# Side-chain replacements in a minibinder against Csx3

The target is a bacterial CRISPR-associated protein of the Csx3 family.

Target sequence: MVRFEVKELSEIDATLVEFEIVDGVLSVEEGFSIELPEVPFDKGVILSGRGPIWFYGRLLHAYHPSRWVAVFDPRLGAVVVASHWRGVSEGTVIPREKLR

Starting binder sequence: DDEELFAEFLVEYFAEYMVEMFKNKKKNPKKYKNLKKQVIAMAKVLKKYGKLKIAANKSRKKFEKEYKKNPDKDFEDFLKELEKKA

In silico complex, binder last:
Amino acid sequence: MVRFEVKELSEIDATLVEFEIVDGVLSVEEGFSIELPEVPFDKGVILSGRGPIWFYGRLLHAYHPSRWVAVFDPRLGAVVVASHWRGVSEGTVIPREKLR
Amino acid sequence: DDEELFAEFLVEYFAEYMVEMFKNKKKNPKKYKNLKKQVIAMAKVLKKYGKLKIAANKSRKKFEKEYKKNPDKDFEDFLKELEKKA
Repeated sequence: MVRFEVKELSEIDATLVEFEIVDGVLSVEEGFSIELPEVPFDKGVILSGRGPIWFYGRLLHAYHPSRWVAVFDPRLGAVVVASHWRGVSEGTVIPREKLR
Repeated sequence: DDEELFAEFLVEYFAEYMVEMFKNKKKNPKKYKNLKKQVIAMAKVLKKYGKLKIAANKSRKKFEKEYKKNPDKDFEDFLKELEKKA
């Protein structure tokens, strides 16, 4: 079971999508059948949570139509992995301080 | 301008997702529901940038290419609903 929390980060025009895998294990069937949060696609999306690599692949694919998509790394901040927005490049690191 | 470039990328994704959505309508209702939410969200943005008709036409062409037939009534009805509501 996956729990989502969604937070708007107005100062950087982004939505923070935090997830938690409850009970420790996510099956592939569940990972591809669960409902994902609806977010505004004309903003960036930041994904944060502990989960399997293939589940991040699903999340990135699902939110790929947004302006840009980043993944949160607790040591770095949010790392932009895909972008359709000139003002934000792939590989840009958004510092942790801006994710409040 | 970033907004125009972004809207042009979104046209292609809308078309891809429309076809994938209807590919799954019967065989995977949960995937269909998720894709439908995403398509509706894309349509709102596309309409804001005046690109929804272009995106709808591209989705029709993509459906015809992949399925080798014209889109069915449910596909067309959904597009008409998006053009009215968004």

All structures and binding effects described here are computed rather than measured.

## Glu3Asp

Glu3Asp has no appreciable consequence for predicted complex formation relative to the starting design, which serves as the baseline. The replacement shortens an acidic side chain in binder helix 1 by one methylene group and keeps its charge. Neither binder is placed reliably on the target, so their contacts cannot be compared. Glu3 stays.

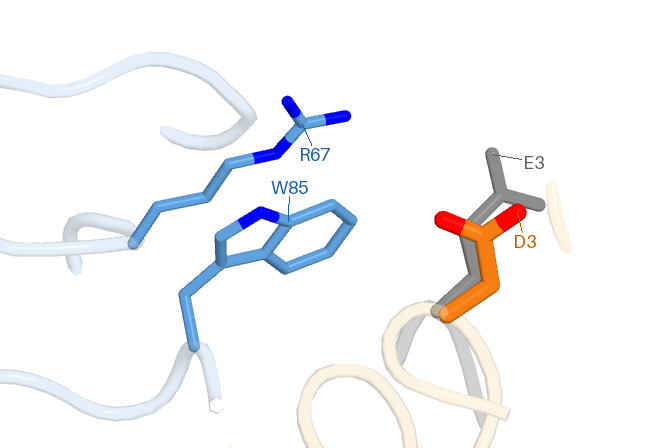
Glu3Asp beside target Arg67 and Trp85, with the old side chain in gray, the new one in orange and target residues in blue. The close-ups each come from a single predicted structure, whose polar contacts are dashed; the description keeps to bonds found in a majority of the models.

## Phe6Trp

Phe6Trp seems to leave predicted affinity intact. Tryptophan gives this helix 1 position a larger aromatic surface and a hydrogen-bond donor, but the binding mode is uncertain with either ring, and no partner can be assigned to the indole. The baseline is unchanged.

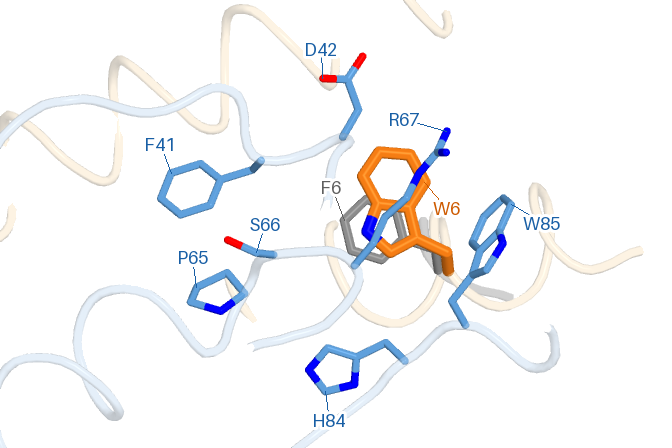
Phe6Trp among target Phe41, Asp42, Pro65, Ser66, Arg67, His84 and Trp85.

## Tyr49Phe

In the model, Tyr49Phe renders the binder no more or less sticky toward the target. The replacement removes a hydroxyl group from helix 2 while preserving the ring. Without a dependable geometry for either complex, the role of that hydroxyl is unresolved. Tyr49 is retained.

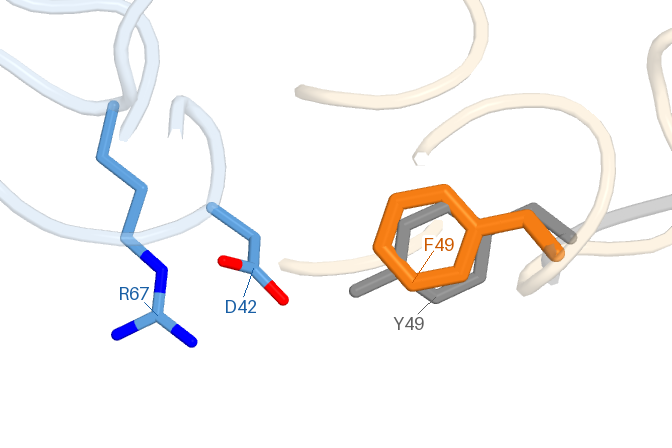
Tyr49Phe with target Asp42 and Arg67.

## Asp2Leu/Lys37Glu

The predicted outcome for Asp2Leu/Lys37Glu is a loss of affinity. An acid near the start of helix 1 becomes hydrophobic, and a positive charge in helix 2 is reversed. Both complexes are too uncertain for contacts to explain the loss, which could arise from either replacement. Neither is kept.

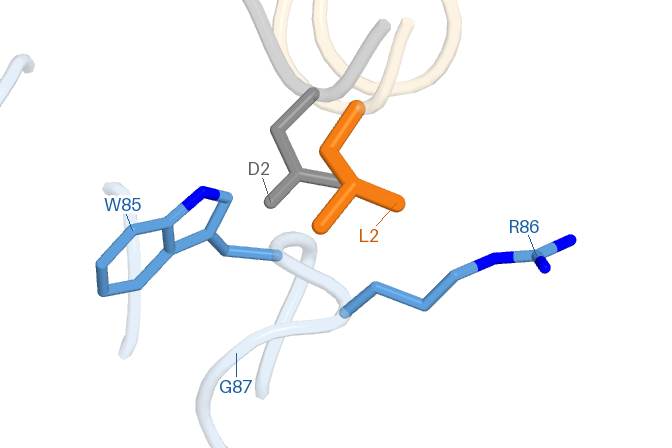
Asp2Leu near target Trp85, Arg86 and Gly87.

## Gln38Met/Val45Phe

Gln38Met/Val45Phe has an unfavorable consequence for predicted complex formation. Both replacements add nonpolar surface to helix 2, one exchanging an amide for a thioether and the other a small branched side chain for a ring. The binder's position remains ill-defined, leaving the cause unknown, and the pair is dropped.

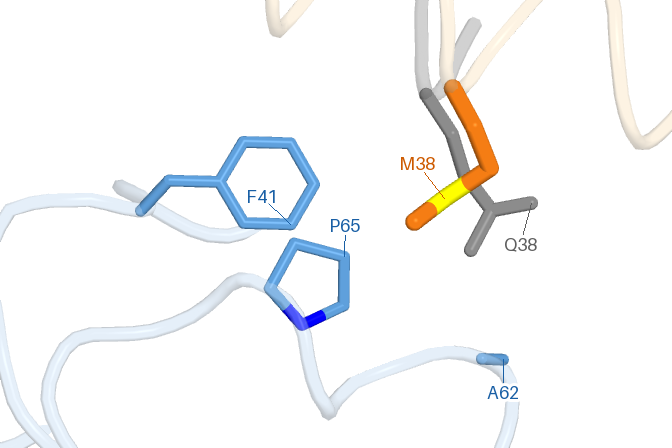
Gln38Met with target Phe41, Ala62 and Pro65.

## Phe6Asp

Phe6Asp appears to leave computed affinity about where it was, although it substitutes a short, charged side chain for a hydrophobic ring in helix 1. Because neither binder docks convincingly, this tolerance may say little about what the position needs in a formed interface. The baseline keeps Phe6.

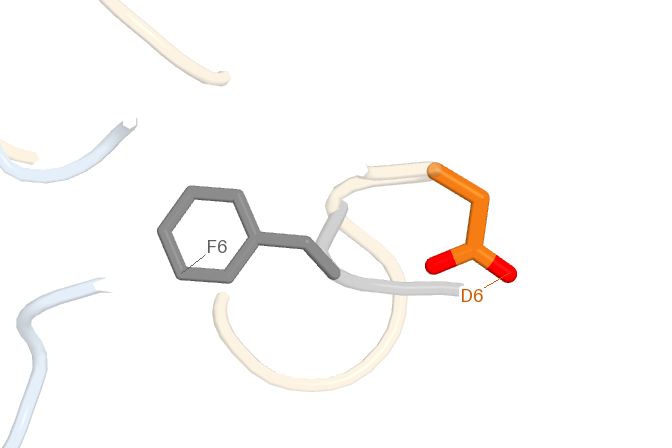
Phe6Asp with the old binder laid onto the new pose, where no target residue is close enough to be drawn.

## Asp2Trp/Phe6Arg

Asp2Trp/Phe6Arg is predicted to make the binder hold the target less tightly. Helix 1 loses an acid and gains a bulky indole and a positive charge. No trustworthy contacts are available before or after, and the effects of size and charge cannot be separated. The variant is set aside.

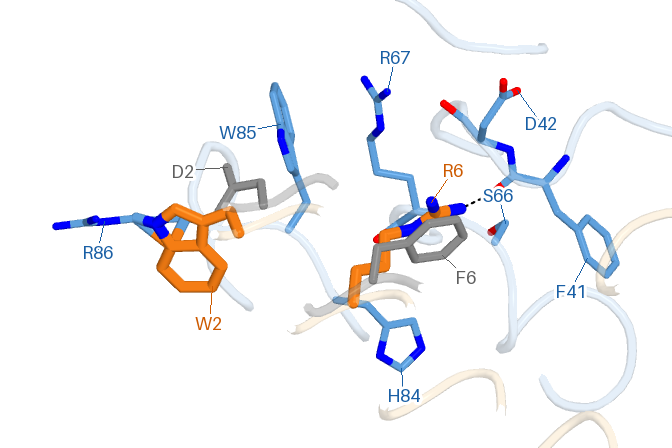
Asp2Trp/Phe6Arg among target Phe41, Asp42, Ser66, Arg67, His84, Trp85 and Arg86.

## Phe6Ile

For Phe6Ile, the computed outcome is a loss of affinity. Isoleucine keeps this helix 1 site hydrophobic but branches at the β-carbon, close to the backbone. Loss of the ring alone is an unlikely explanation, since aspartate is tolerated. Branching may matter, but the uncertain poses cannot confirm this. Phe6 stays.

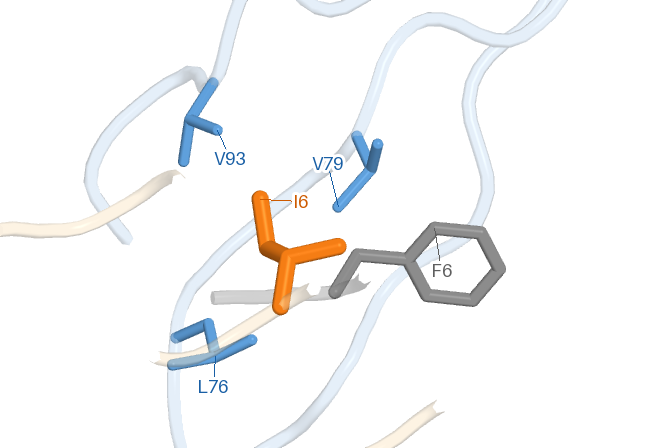
Phe6Ile with the old binder laid onto the new pose, alongside target Leu76, Val79 and Val93.

## Tyr13Phe

Tyr13Phe makes essentially no difference to modelled complex formation. This helix 1 side chain loses its hydroxyl but keeps nearly all its bulk. The binder still lacks a well-defined placement, so no contact change can be identified, and the replacement is not adopted.

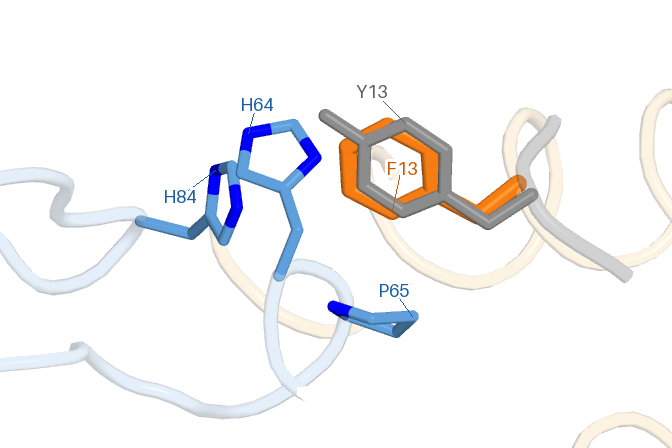
Tyr13Phe beside target His64, Pro65 and His84.

## Asp2Thr/Leu10Phe

Asp2Thr/Leu10Phe seems to diminish predicted affinity and is not kept. It removes a charge and enlarges a hydrophobic side chain in helix 1, again without reliable contacts to interpret. All three variants that replace binder Asp2 fare worse, which suggests a useful role for the aspartate, but each carries a second replacement that could be responsible.

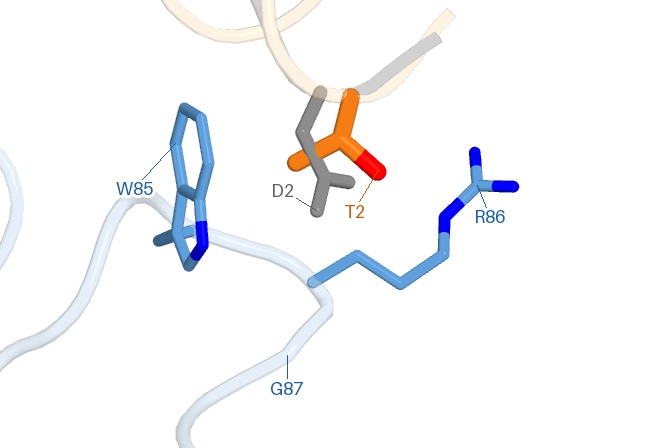
Asp2Thr near target Trp85, Arg86 and Gly87.

## Leu5Tyr/Lys37Asn

Leu5Tyr/Lys37Asn renders the binder stickier toward the target in the prediction. Whereas the baseline has no dependable binding mode, this variant has a defined one. In helix 1, binder Tyr5 rests against target His84 and Arg86, and in helix 2, binder Asn37 hydrogen-bonds to target Glu35.

A tyrosine ring plausibly suits the flat imidazole and guanidinium groups better than leucine does, and an amide can donate a hydrogen bond to a carboxylate. Neither replacement is tested alone, so the gain belongs to the pair. Both enter the baseline.

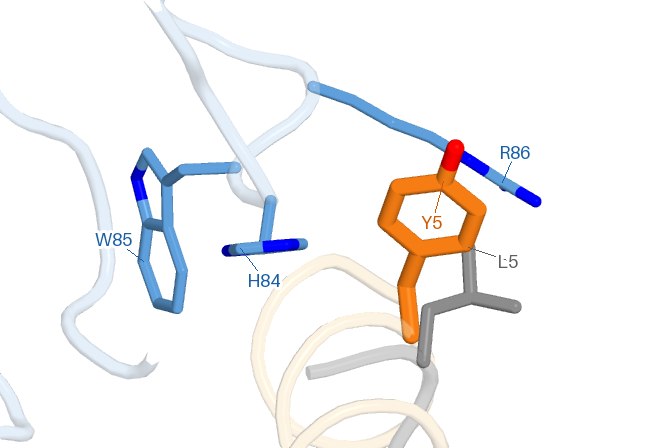
Leu5Tyr with target His84, Trp85 and Arg86.

## Phe6Tyr

The predicted outcome for Phe6Tyr is a gain of affinity. In the baseline, binder Phe6 lies against target Phe41, Asp42, Ser66, Arg67 and Trp85. Tyr6 occupies the same site between the target's loops, adds contact with His84, and hydrogen-bonds to the backbone of Phe41 and Pro65. The likely advantage is a hydroxyl that satisfies backbone polar groups while the ring preserves packing.

Elsewhere, binder Asp2 gains hydrogen bonds to target Trp85 and the Gly87 backbone, and binder Phe9 meets target His64. Binder Tyr13 loses its hydrogen bond and packing with target His84, and binder Tyr17 loses its bond to the backbone of target His61. Tyr6 is carried forward.

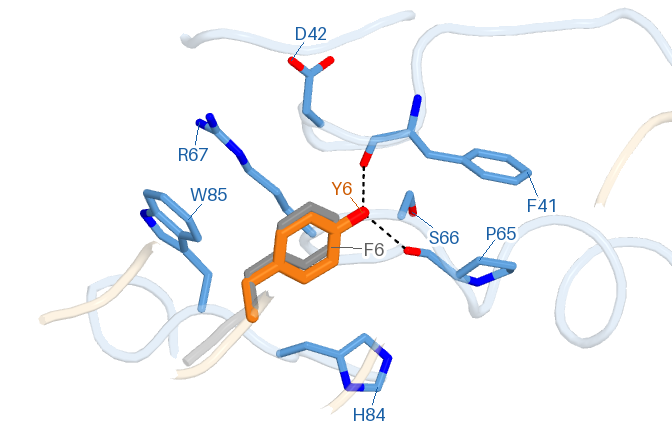
Phe6Tyr among target Phe41, Asp42, Pro65, Ser66, Arg67, His84 and Trp85.

## Tyr13Leu

Tyr13Leu has a favorable consequence for predicted complex formation. Binder Tyr13 contacts target His64 and Pro65 and hydrogen-bonds to His64, whereas Leu13 keeps both packing partners without the bond. Binder Tyr49 also gains a hydrogen bond to target Arg67, while binder Tyr17 loses one to target His61.

A smaller aliphatic side chain may let the helix settle more comfortably against this loop. That reading fits the neutral result for phenylalanine, which retains the ring, although that variant has a different baseline. Leu13 is kept.

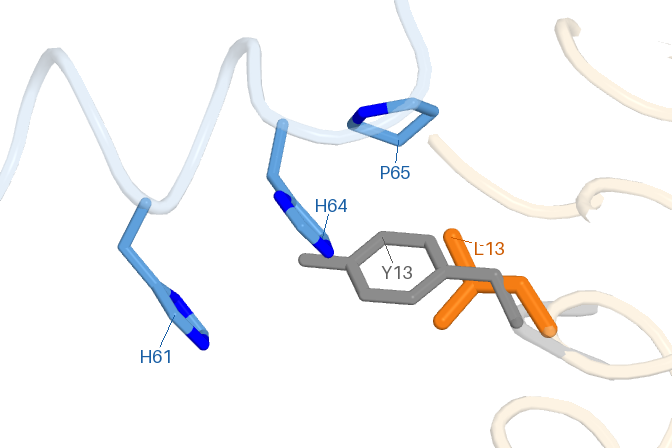
Tyr13Leu beside target His61, His64 and Pro65.

## Gln38Met/Lys48His

Gln38Met/Lys48His seems to leave modelled affinity intact. In helix 2, Gln38 hydrogen-bonds to the backbone of target Ala62, while Met38 instead makes nonpolar contact with target Ala62 and Pro65. The salt bridge from binder Lys48 to target Asp42 gives way to a marginal contact from His48. New packing may offset the lost polar interactions, or those interactions may contribute little. The baseline is unchanged.

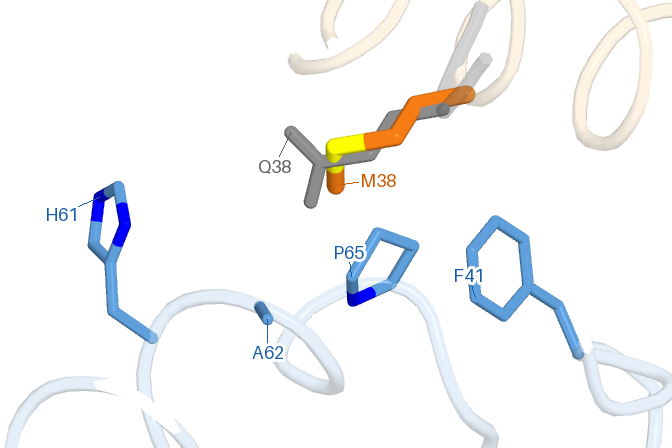
Gln38Met with target Phe41, His61, Ala62 and Pro65.

## Leu10Val

With Leu10Val, the binder is expected to hold the target about as tightly as before. Leu10 reaches from helix 1 to target Pro65, which the shorter valine only grazes. This contact appears dispensable, perhaps because binder Phe9, Leu13 and Met42 also cover the proline. Leu10 remains.

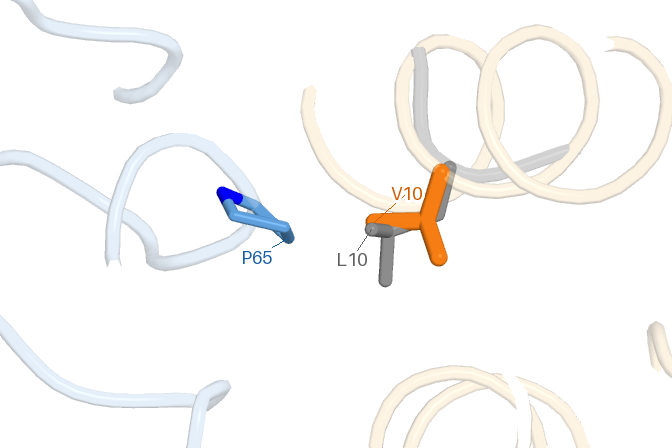
Leu10Val next to target Pro65.

## Glu3Phe/Tyr6Val

For Glu3Phe/Tyr6Val, the predicted outcome is a large loss of affinity. Binder Glu3 lies against target Trp85, whereas Phe3 contacts target Asp42. Val6 still touches target His84 and Trp85, but lacks the tyrosine's hydrogen bonds to the Phe41 and Pro65 backbone and its packing with Asp42, Ser66 and Arg67. Binder Asp2 also loses its packing against target Trp85 and its bonds to the Arg86 and Gly87 backbone, although binder Lys44 gains a salt bridge to target Glu38.

Valine is probably too short to span these loops, and it has no hydroxyl. This agrees with the gain from Phe6Tyr, but Phe3 may share responsibility. Both replacements are rejected.

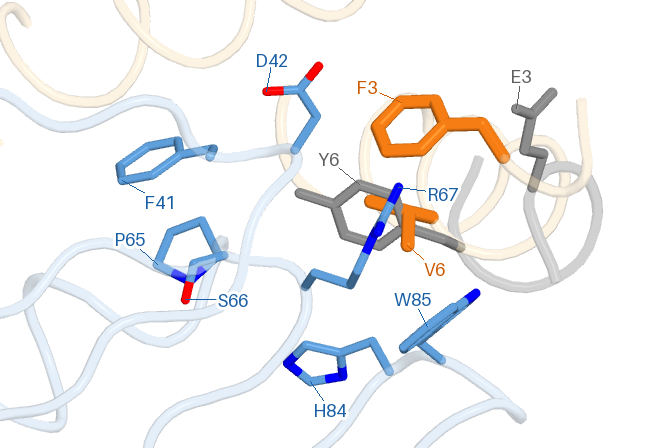
Glu3Phe/Tyr6Val among target Phe41, Asp42, Pro65, Ser66, Arg67, His84 and Trp85.

## Lys30Tyr

Lys30Tyr has little consequence for computed complex formation. Lys30, in helix 2, scarcely reaches target Ser33, while the tyrosine packs against it. Binder Asn34 and Gln38 gain hydrogen bonds to target Arg58 and the His61 backbone, respectively, and binder Lys44 forms a salt bridge with target Glu38. Binder Tyr49 loses its bond to target Arg67. The added contacts bring no clear net benefit, and Lys30 stays.

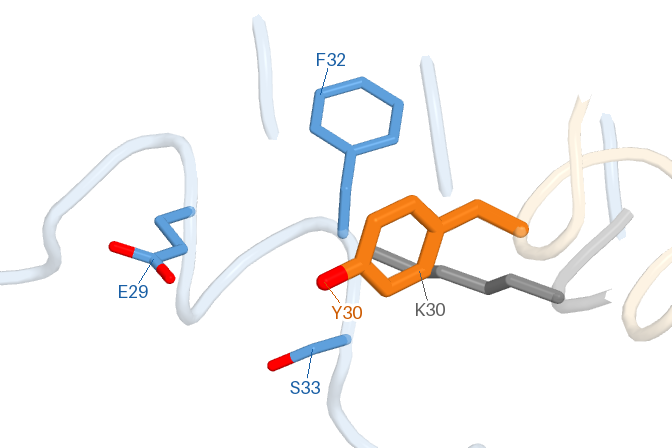
Lys30Tyr with target Glu29, Phe32 and Ser33.

## Leu5Tyr/Phe6Tyr/Tyr13Leu/Lys37Asn

The best design carries Leu5Tyr/Phe6Tyr/Tyr13Leu/Lys37Asn. It ranks far above the starting binder in predicted binding, and its interface is modelled with confidence.

Final binder sequence: DDEEYYAEFLVELFAEYMVEMFKNKKKNPKKYKNLKNQVIAMAKVLKKYGKLKIAANKSRKKFEKEYKKNPDKDFEDFLKELEKKA

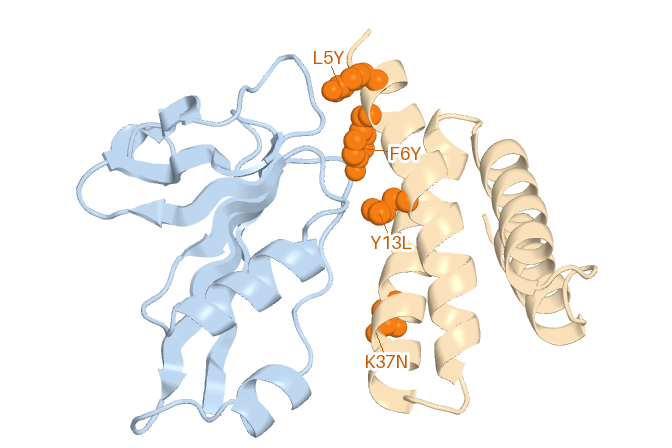
The whole final complex, with the target in pale blue, the binder in pale orange and side chains that differ from the start as orange spheres.

The predictions favor a binder whose first helix fits closely against the target's loops. The clearest preferences are tyrosine at position 6, reaching the backbone of target Phe41 and Pro65, and a compact hydrophobic leucine at position 13, against target His64 and Pro65. Aromatic residues at binder positions 5 and 9 pack against target His84, and Asp2 hydrogen-bonds along target Trp85 to Gly87. Tyr5 is supported only jointly with Asn37, whose bond to target Glu35 is absent from the final model, where binder Lys33 pairs with that acid.

On helix 2, the favored design covers target Phe41 with nonpolar Ala41, Met42 and Val45. Polar Gln38, Lys48 and Tyr49 engage the target's Ala62 backbone, Asp42 and Arg67, respectively, although these bonds appear individually less important.

The predictions argue against β-branched residues at position 6 and, less certainly, against replacing Asp2. Extra hydrophobic bulk brings no general advantage. What they favor is nonpolar packing sized to the surface around target Phe41 and Pro65, combined with polar groups that reach the backbone of the surrounding loops.